A leucine on a loop, lying just past a strand and next to a lysine, was the most distinctive residue of this site on the HTH rpiR-type domain-containing protein. It offered a binder both a hydrophobic side chain and an accessible stretch of backbone. The binder was a nanobody. All structures and all shifts in binding described here came from calculation, and none was checked by experiment.

Target sequence: MSKYNKLWQYIKDNKAGDFELSFDELGQQAGVALDHSFLRYKKELPAYGFEVQKISLKNKVVKFHQL

Starting nanobody: ELQLVESGGGLVQAGGSLTVSCAASGDVFNILAMGWSRQAPGKERELVAEIDNDGNTDYADTVKGRFTISRDNAKNTLYLQMNSLKPEDTAMYYCAALQIRRGRWVEHWGQGTQVTVSG

Here is the predicted structure of the unmutated complex.
Amino acid sequence: MSKYNKLWQYIKDNKAGDFELSFDELGQQAGVALDHSFLRYKKELPAYGFEVQKISLKNKVVKFHQL
Amino acid sequence: ELQLVESGGGLVQAGGSLTVSCAASGDVFNILAMGWSRQAPGKERELVAEIDNDGNTDYADTVKGRFTISRDNAKNTLYLQMNSLKPEDTAMYYCAALQIRRGRWVEHWGQGTQVTVSG
């Protein structure tokens, strides 16, 4: 299964609507070392009912949207 | 190792236009977002524009409608088109890039290119 399954499950179980996770929070909740494959695996998130909306350099967060 | 080199700065008249460029080289395949920051003497650094891997952009209110960020993935080059320039746009303009390295989110910066707007 996905190496980011723990992060996606955390989002499914704990979040609703629009929200952000800081870069630090993403690393903590993923339970694995993040790498550039995040850009590929984030495409799995719609199956969990969410999508990545934007990666913000200014705010150092990833913004998410509930489908 | 990721390297960022800005170019295209210079002296321009108020109301004029200028494009600055940032050439990325080295480890360019895991860049998640890029942006332009500026710093005028005695002021704090301000991120004026950013673009993420999917092409989503954002701008500071001070430049919205006047500046346009874009990226040429084939050339690994980031651009900032600056129109309707004002003396307050005078600053050193820095390219920034975001990567994940060794499980950490890392920002990289270039050396900057000077833009001077004279009235």
């Amino acid at each position: 299964m996905s190496k980011y399954n723990k992060l996606w499950q955390y989002i499914k179980d704990n979040k609703a609507g629009d929200f952000e996770l800081s870069f630090d929070e993403l690393g903590q909740q993923a339970g694995v070392a993040l790498d550039h494959s995040f850009l590929r695996y984030k495409k799995e998130l719609p199956a969990y009912g969410f999508e990545v909306q934007k990666i913000s350099l200014k705010n150092k967060v990833v913004k998410f949207h509930q489908l | 190792e990721l390297q960022l080199v800005e170019s295209g700065g210079g002296l321009v008249q108020a109301g004029g236009s200028l494009t600055v460029s940032c050439a990325a080289s080295g480890d360019v395949f895991n860049i998640l977002a890029m942006g332009w920051s500026r710093q005028a003497p005695g002021k704090e650094r301000e991120l004026v524009a950013e673009i993420d891997n999917d092409g989503n952009t954002d701008y500071a209110d001070t430049v919205k409608g006047r500046f346009t960020i874009s990226r040429d993935n084939a050339k690994n080059t980031l651009y900032l088109q600056m129109n309707s320039l004002k003396p307050e746009d005078t600053a050193m303009y820095y390219c920034a890039a975001l990567q994940i390295r060794r499980g950490r989110w890392v920002e990289h910066w270039g050396q900057g290119t000077q833009v001077t707007v004279s009235g």

Residues are numbered sequentially along each chain, without an antibody numbering scheme. In the starting model, the binder's Glu50 hydrogen-bonded to the backbone of that leucine, Leu57, and of its neighbor Lys58. The binder's CDR1 lay against the target's His36 and Leu39, its CDR2 followed the strand around Ile55, and its CDR3 reached Phe23, Leu34 and Lys60.

The first trial, N53D in CDR2, left the predicted stability of the complex about the same. Asn53 had rested against the target's Leu39. Aspartate kept that contact and added a salt bridge to Lys42, while the binder's Glu107 lost its packing against Lys60. An exposed ion pair may do little more than repay the cost of displacing water. The starting design was retained.

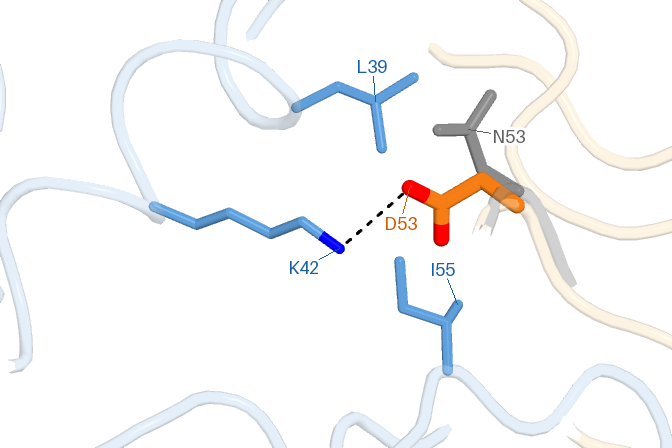
N53D beside target Leu39, Lys42 and Ile55, with the old side chain in gray, the new one in orange and target residues in blue. Each close-up shows one of several predicted models, with close polar atoms joined by dashes; only those that persist from model to model count as bonds in the text.

A33L, in CDR1, was disfavored by the calculation. Alanine had only grazed the target's Ile55 and Leu57, and with leucine the nanobody could not be placed reliably. The light contact probably did not mean there was room for a larger side chain.

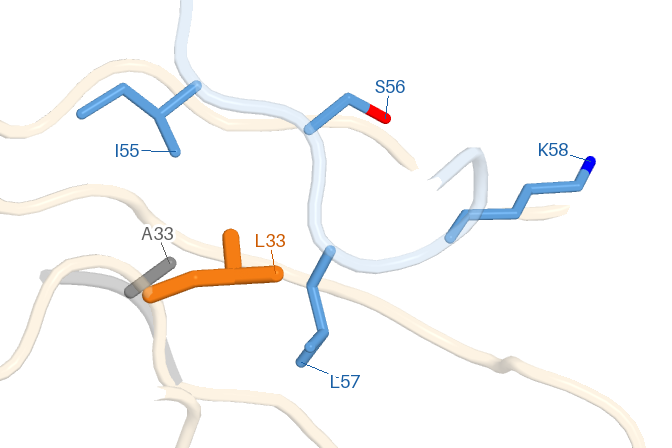
A33L laid onto the earlier design's pose, with target Ile55, Ser56, Leu57 and Lys58.

The neighboring replacement L32H was predicted to destabilize the complex. Leucine had touched the target's Leu39, whereas histidine reached His36 and Phe38 as well. Elsewhere, hydrogen bonds to the target's Ser56 and Leu34 appeared, along with packing between the binder's Ala33 and Leu57, although Glu107 again lost its packing against Lys60. These mostly added contacts did not explain the result, but a polar ring may be costly beside hydrophobic residues.

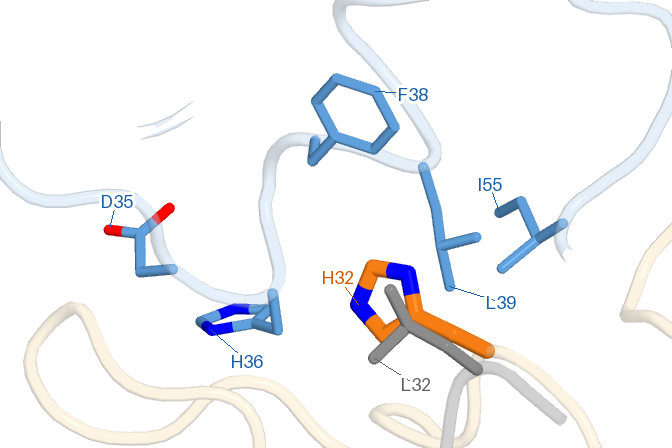
L32H with target Asp35, His36, Phe38, Leu39 and Ile55.

N30G, also in CDR1, was predicted to stabilize the complex and gave the best design so far. Asparagine had leaned on the target's His36, which glycine scarcely reached. A backbone hydrogen bond formed between the binder's Gly103 and the target's Leu34, while Glu107 stopped packing against Leu57 and Lys60. Glycine allows backbone angles that most residues resist, so the loop may have settled more comfortably.

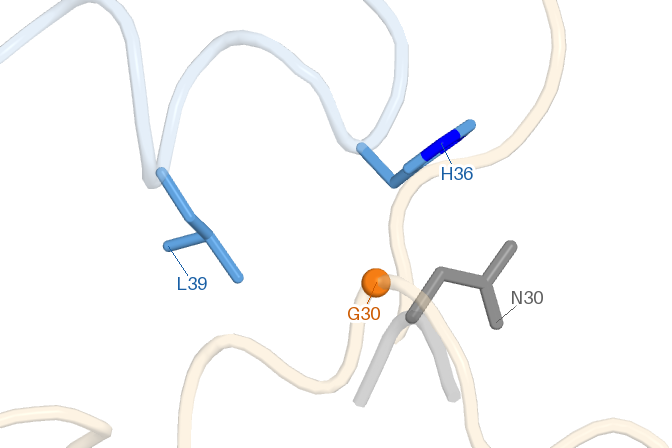
N30G with target His36 and Leu39.

With Gly30 carried forward, G35M at the end of CDR1 made no appreciable difference to the calculation. Methionine lay against the target's Leu57, which glycine had hardly touched. The binder's Glu107 also regained Leu57, but Glu50 lost its packing there and gained a hydrogen bond to Ser56. The gains and losses may have cancelled, and Gly35 stayed.

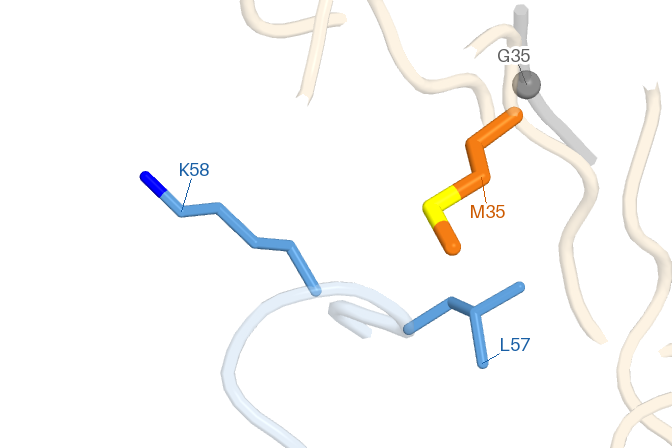
G35M with target Leu57 and Lys58.

The calculation was indifferent to T57I in CDR2. The binder's threonine had only brushed the target's Lys54, and isoleucine made no lasting contact. The added hydrophobic surface apparently had nothing to cover, and the replacement was not kept.

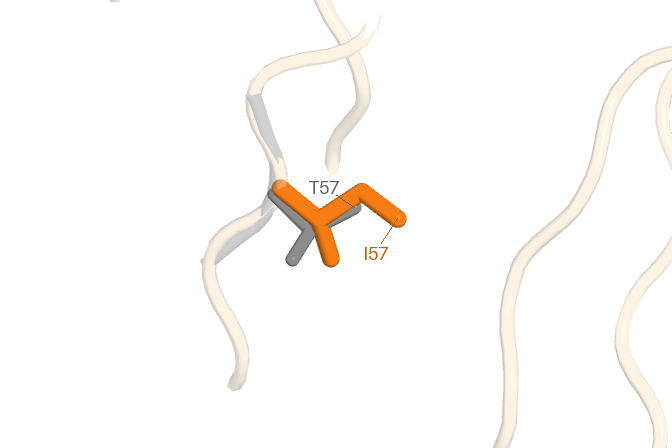
T57I, with no target residue near enough to be drawn.

G35F was strongly disfavored. Where glycine had sat just within reach of the target's Leu57, phenylalanine left the complex without a dependable model. Since methionine had been tolerated, the space could probably accept a flexible chain but not a rigid ring.

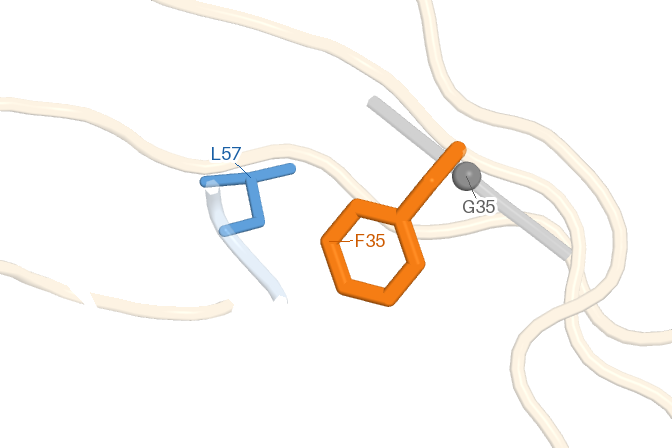
G35F with target Leu57.

L32M left predicted stability essentially unchanged. In the best design so far, Leu32 nestled among the target's Phe23, Leu39 and Ile55. Methionine kept Leu39 and Ile55 and exchanged Phe23 for Phe38. A nonpolar chain of similar size seemed to suit this patch equally well, and leucine remained.

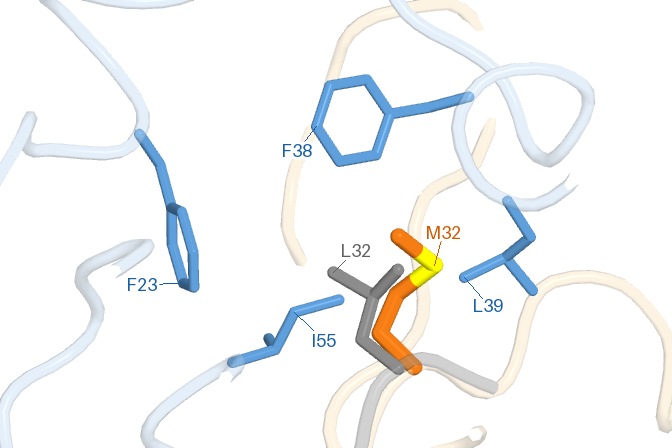
L32M with target Phe23, Phe38, Leu39 and Ile55.

In CDR2, E50M was predicted to destabilize the complex greatly. Glutamate had lain along the target's Ser56 and Leu57 and hydrogen-bonded to the backbone of Leu57 and Lys58. No trustworthy arrangement emerged with methionine. It has similar reach, but it is a poor substitute for a carboxylate as a partner for backbone NH groups, which likely accounted for the loss.

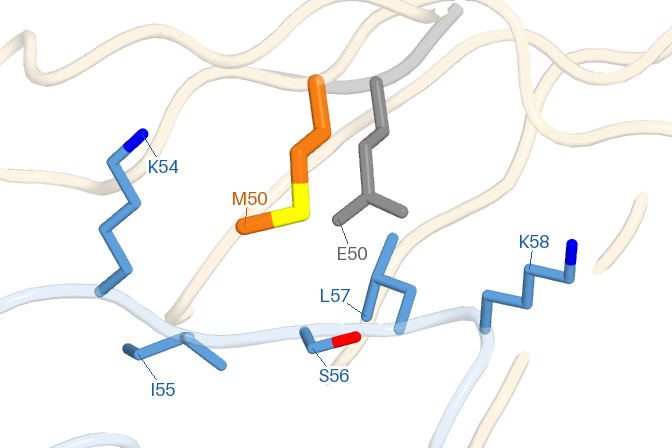
E50M with target Lys54, Ile55, Ser56, Leu57 and Lys58.

The calculation heavily disfavored L32R. Leucine's fit against the target's Phe23, Leu39 and Ile55 gave way to an uncertain binding mode. Arginine would have brought a positive charge into a hydrophobic patch near the target's Lys42. Taken with histidine and methionine, this suggested that position 32 needed a nonpolar side chain.

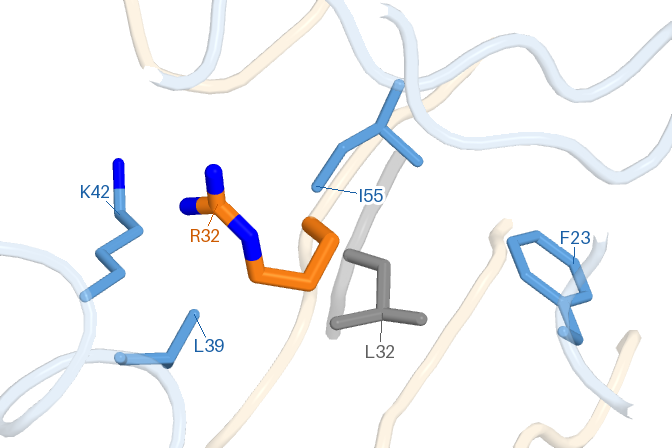
L32R with target Phe23, Leu39, Lys42 and Ile55.

E50T brought a large predicted destabilization. The nanobody no longer had a well-defined position on the target. Threonine can form hydrogen bonds, but it is uncharged and was probably too short to reach the backbone of Leu57 and Lys58 as glutamate had. Neither length nor polarity alone seemed sufficient here.

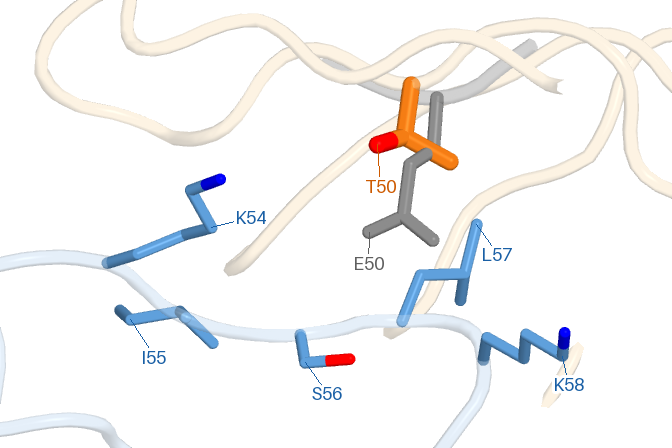
E50T with target Lys54, Ile55, Ser56, Leu57 and Lys58.

D52E, further along CDR2, was sharply disfavored by the calculation. Aspartate had sat against the target's Ile55 and hydrogen-bonded to its backbone, whereas the glutamate variant could not be modelled with confidence. The charge was unchanged, so the extra methylene probably put the carboxylate out of register with the strand.

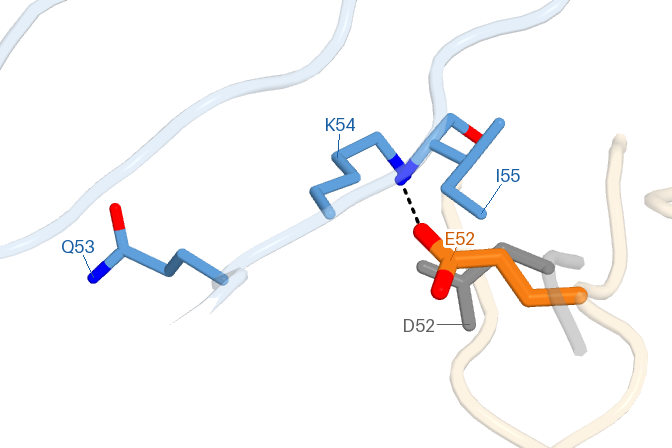
D52E with target Gln53, Lys54 and Ile55.

At the same position, D52W was predicted to destabilize the complex severely. It too gave no reliable structure. Tryptophan removed the carboxylate that had faced the target's Ile55 and added a bulky ring. Both replacements pointed to a tight site suited to a short hydrogen-bond acceptor.

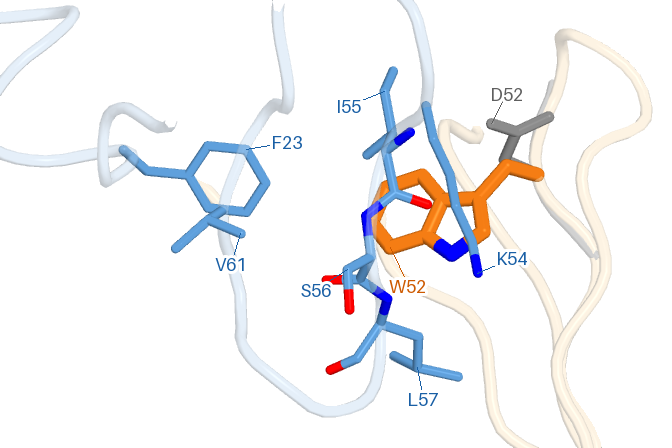
D52W laid onto the earlier design's pose, with target Phe23, Lys54, Ile55, Ser56, Leu57 and Val61.

F29L, in CDR1, was favored by the calculation and joined Gly30 in the best design so far. Phenylalanine had made no persistent contact with the target, and leucine only skimmed His36. So faint a contact hardly explained the gain, though the smaller side chain may have changed how the loop sat.

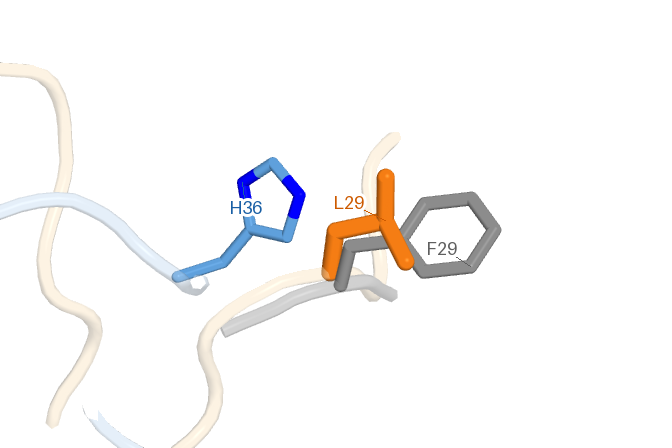
F29L with target His36.

In CDR3, E107L was predicted to destabilize the complex. Glutamate had formed a salt bridge with the target's Lys60, and leucine offered only a glancing touch on Leu57 in return. The ion pair was apparently worth more than that small hydrophobic contact.

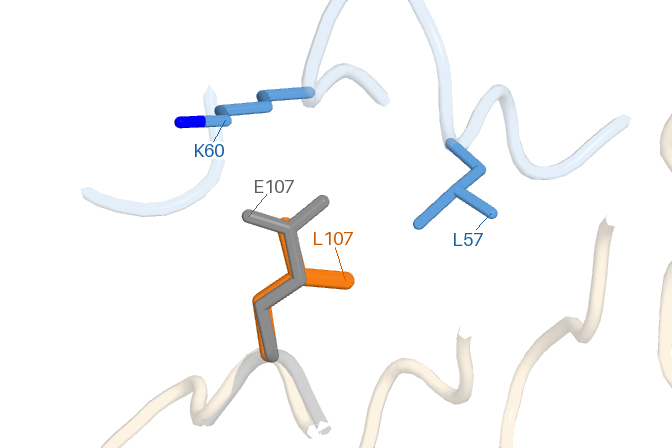
E107L with target Leu57 and Lys60.

The calculation disfavored N53M in CDR2. Methionine met the target's Leu39 just as asparagine had, but the binder's Leu32 lost its contact with Phe23. Because the short aspartate had been tolerated, the longer chain may have crowded Leu32 without finding a new partner of its own.

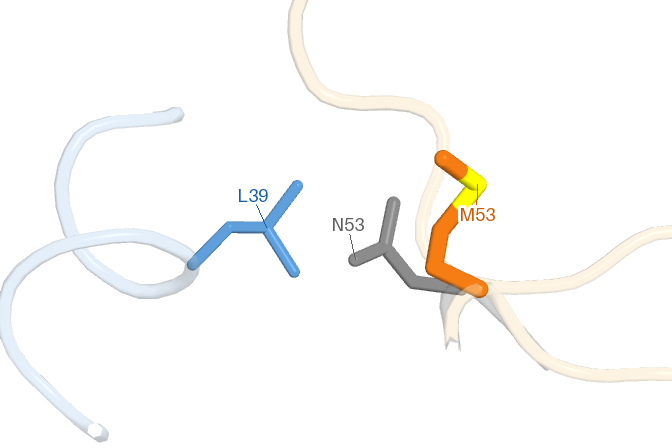
N53M with target Leu39.

W105T, in CDR3, was predicted to stabilize the complex and was kept. Tryptophan had covered the target's Phe23 and Leu34, while threonine touched only Phe23. The binder's Leu98 traded Phe23 and Leu57 for Lys60, and Glu107 regained its packing against that lysine. Removing the large ring may have let CDR3 settle closer to Lys60.

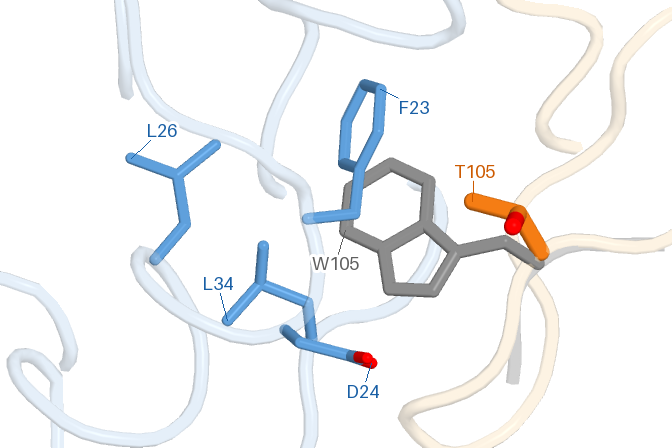
W105T with target Phe23, Asp24, Leu26 and Leu34.

The best design overall combined F29L, N30G and W105T. The calculation favored it far above the starting nanobody, and its interface was modelled with confidence.

Final nanobody: ELQLVESGGGLVQAGGSLTVSCAASGDVLGILAMGWSRQAPGKERELVAEIDNDGNTDYADTVKGRFTISRDNAKNTLYLQMNSLKPEDTAMYYCAALQIRRGRTVEHWGQGTQVTVSG

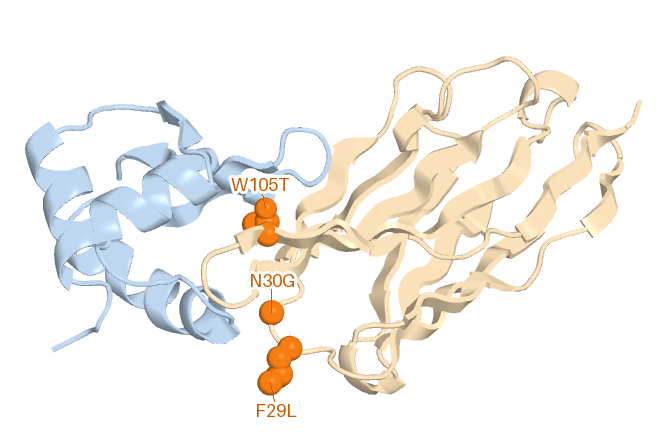
The whole final complex, with the target in pale blue, the binder in pale orange and the side chains that differ from the start as orange spheres.

For this target, the predictions favored a binder anchored by precisely sized acidic side chains: Glu50 against the backbone of the target's Leu57 and Lys58, and Asp52 against the backbone of Ile55. Every replacement tried at those positions was strongly disfavored. Around them, the predictions preferred leucine or methionine at binder position 32 for the hydrophobic patch at Leu39 and Ile55, and glutamate at 107 to pair with Lys60. They also favored modest side chains elsewhere on the binder, namely leucine at 29, glycine at 30, alanine at 33, asparagine or aspartate at 53, and threonine at 105. The changes to avoid were a polar or charged group at 32, more bulk at 33, an aromatic ring at 35, a long chain at 53 and the loss of the charge at 107.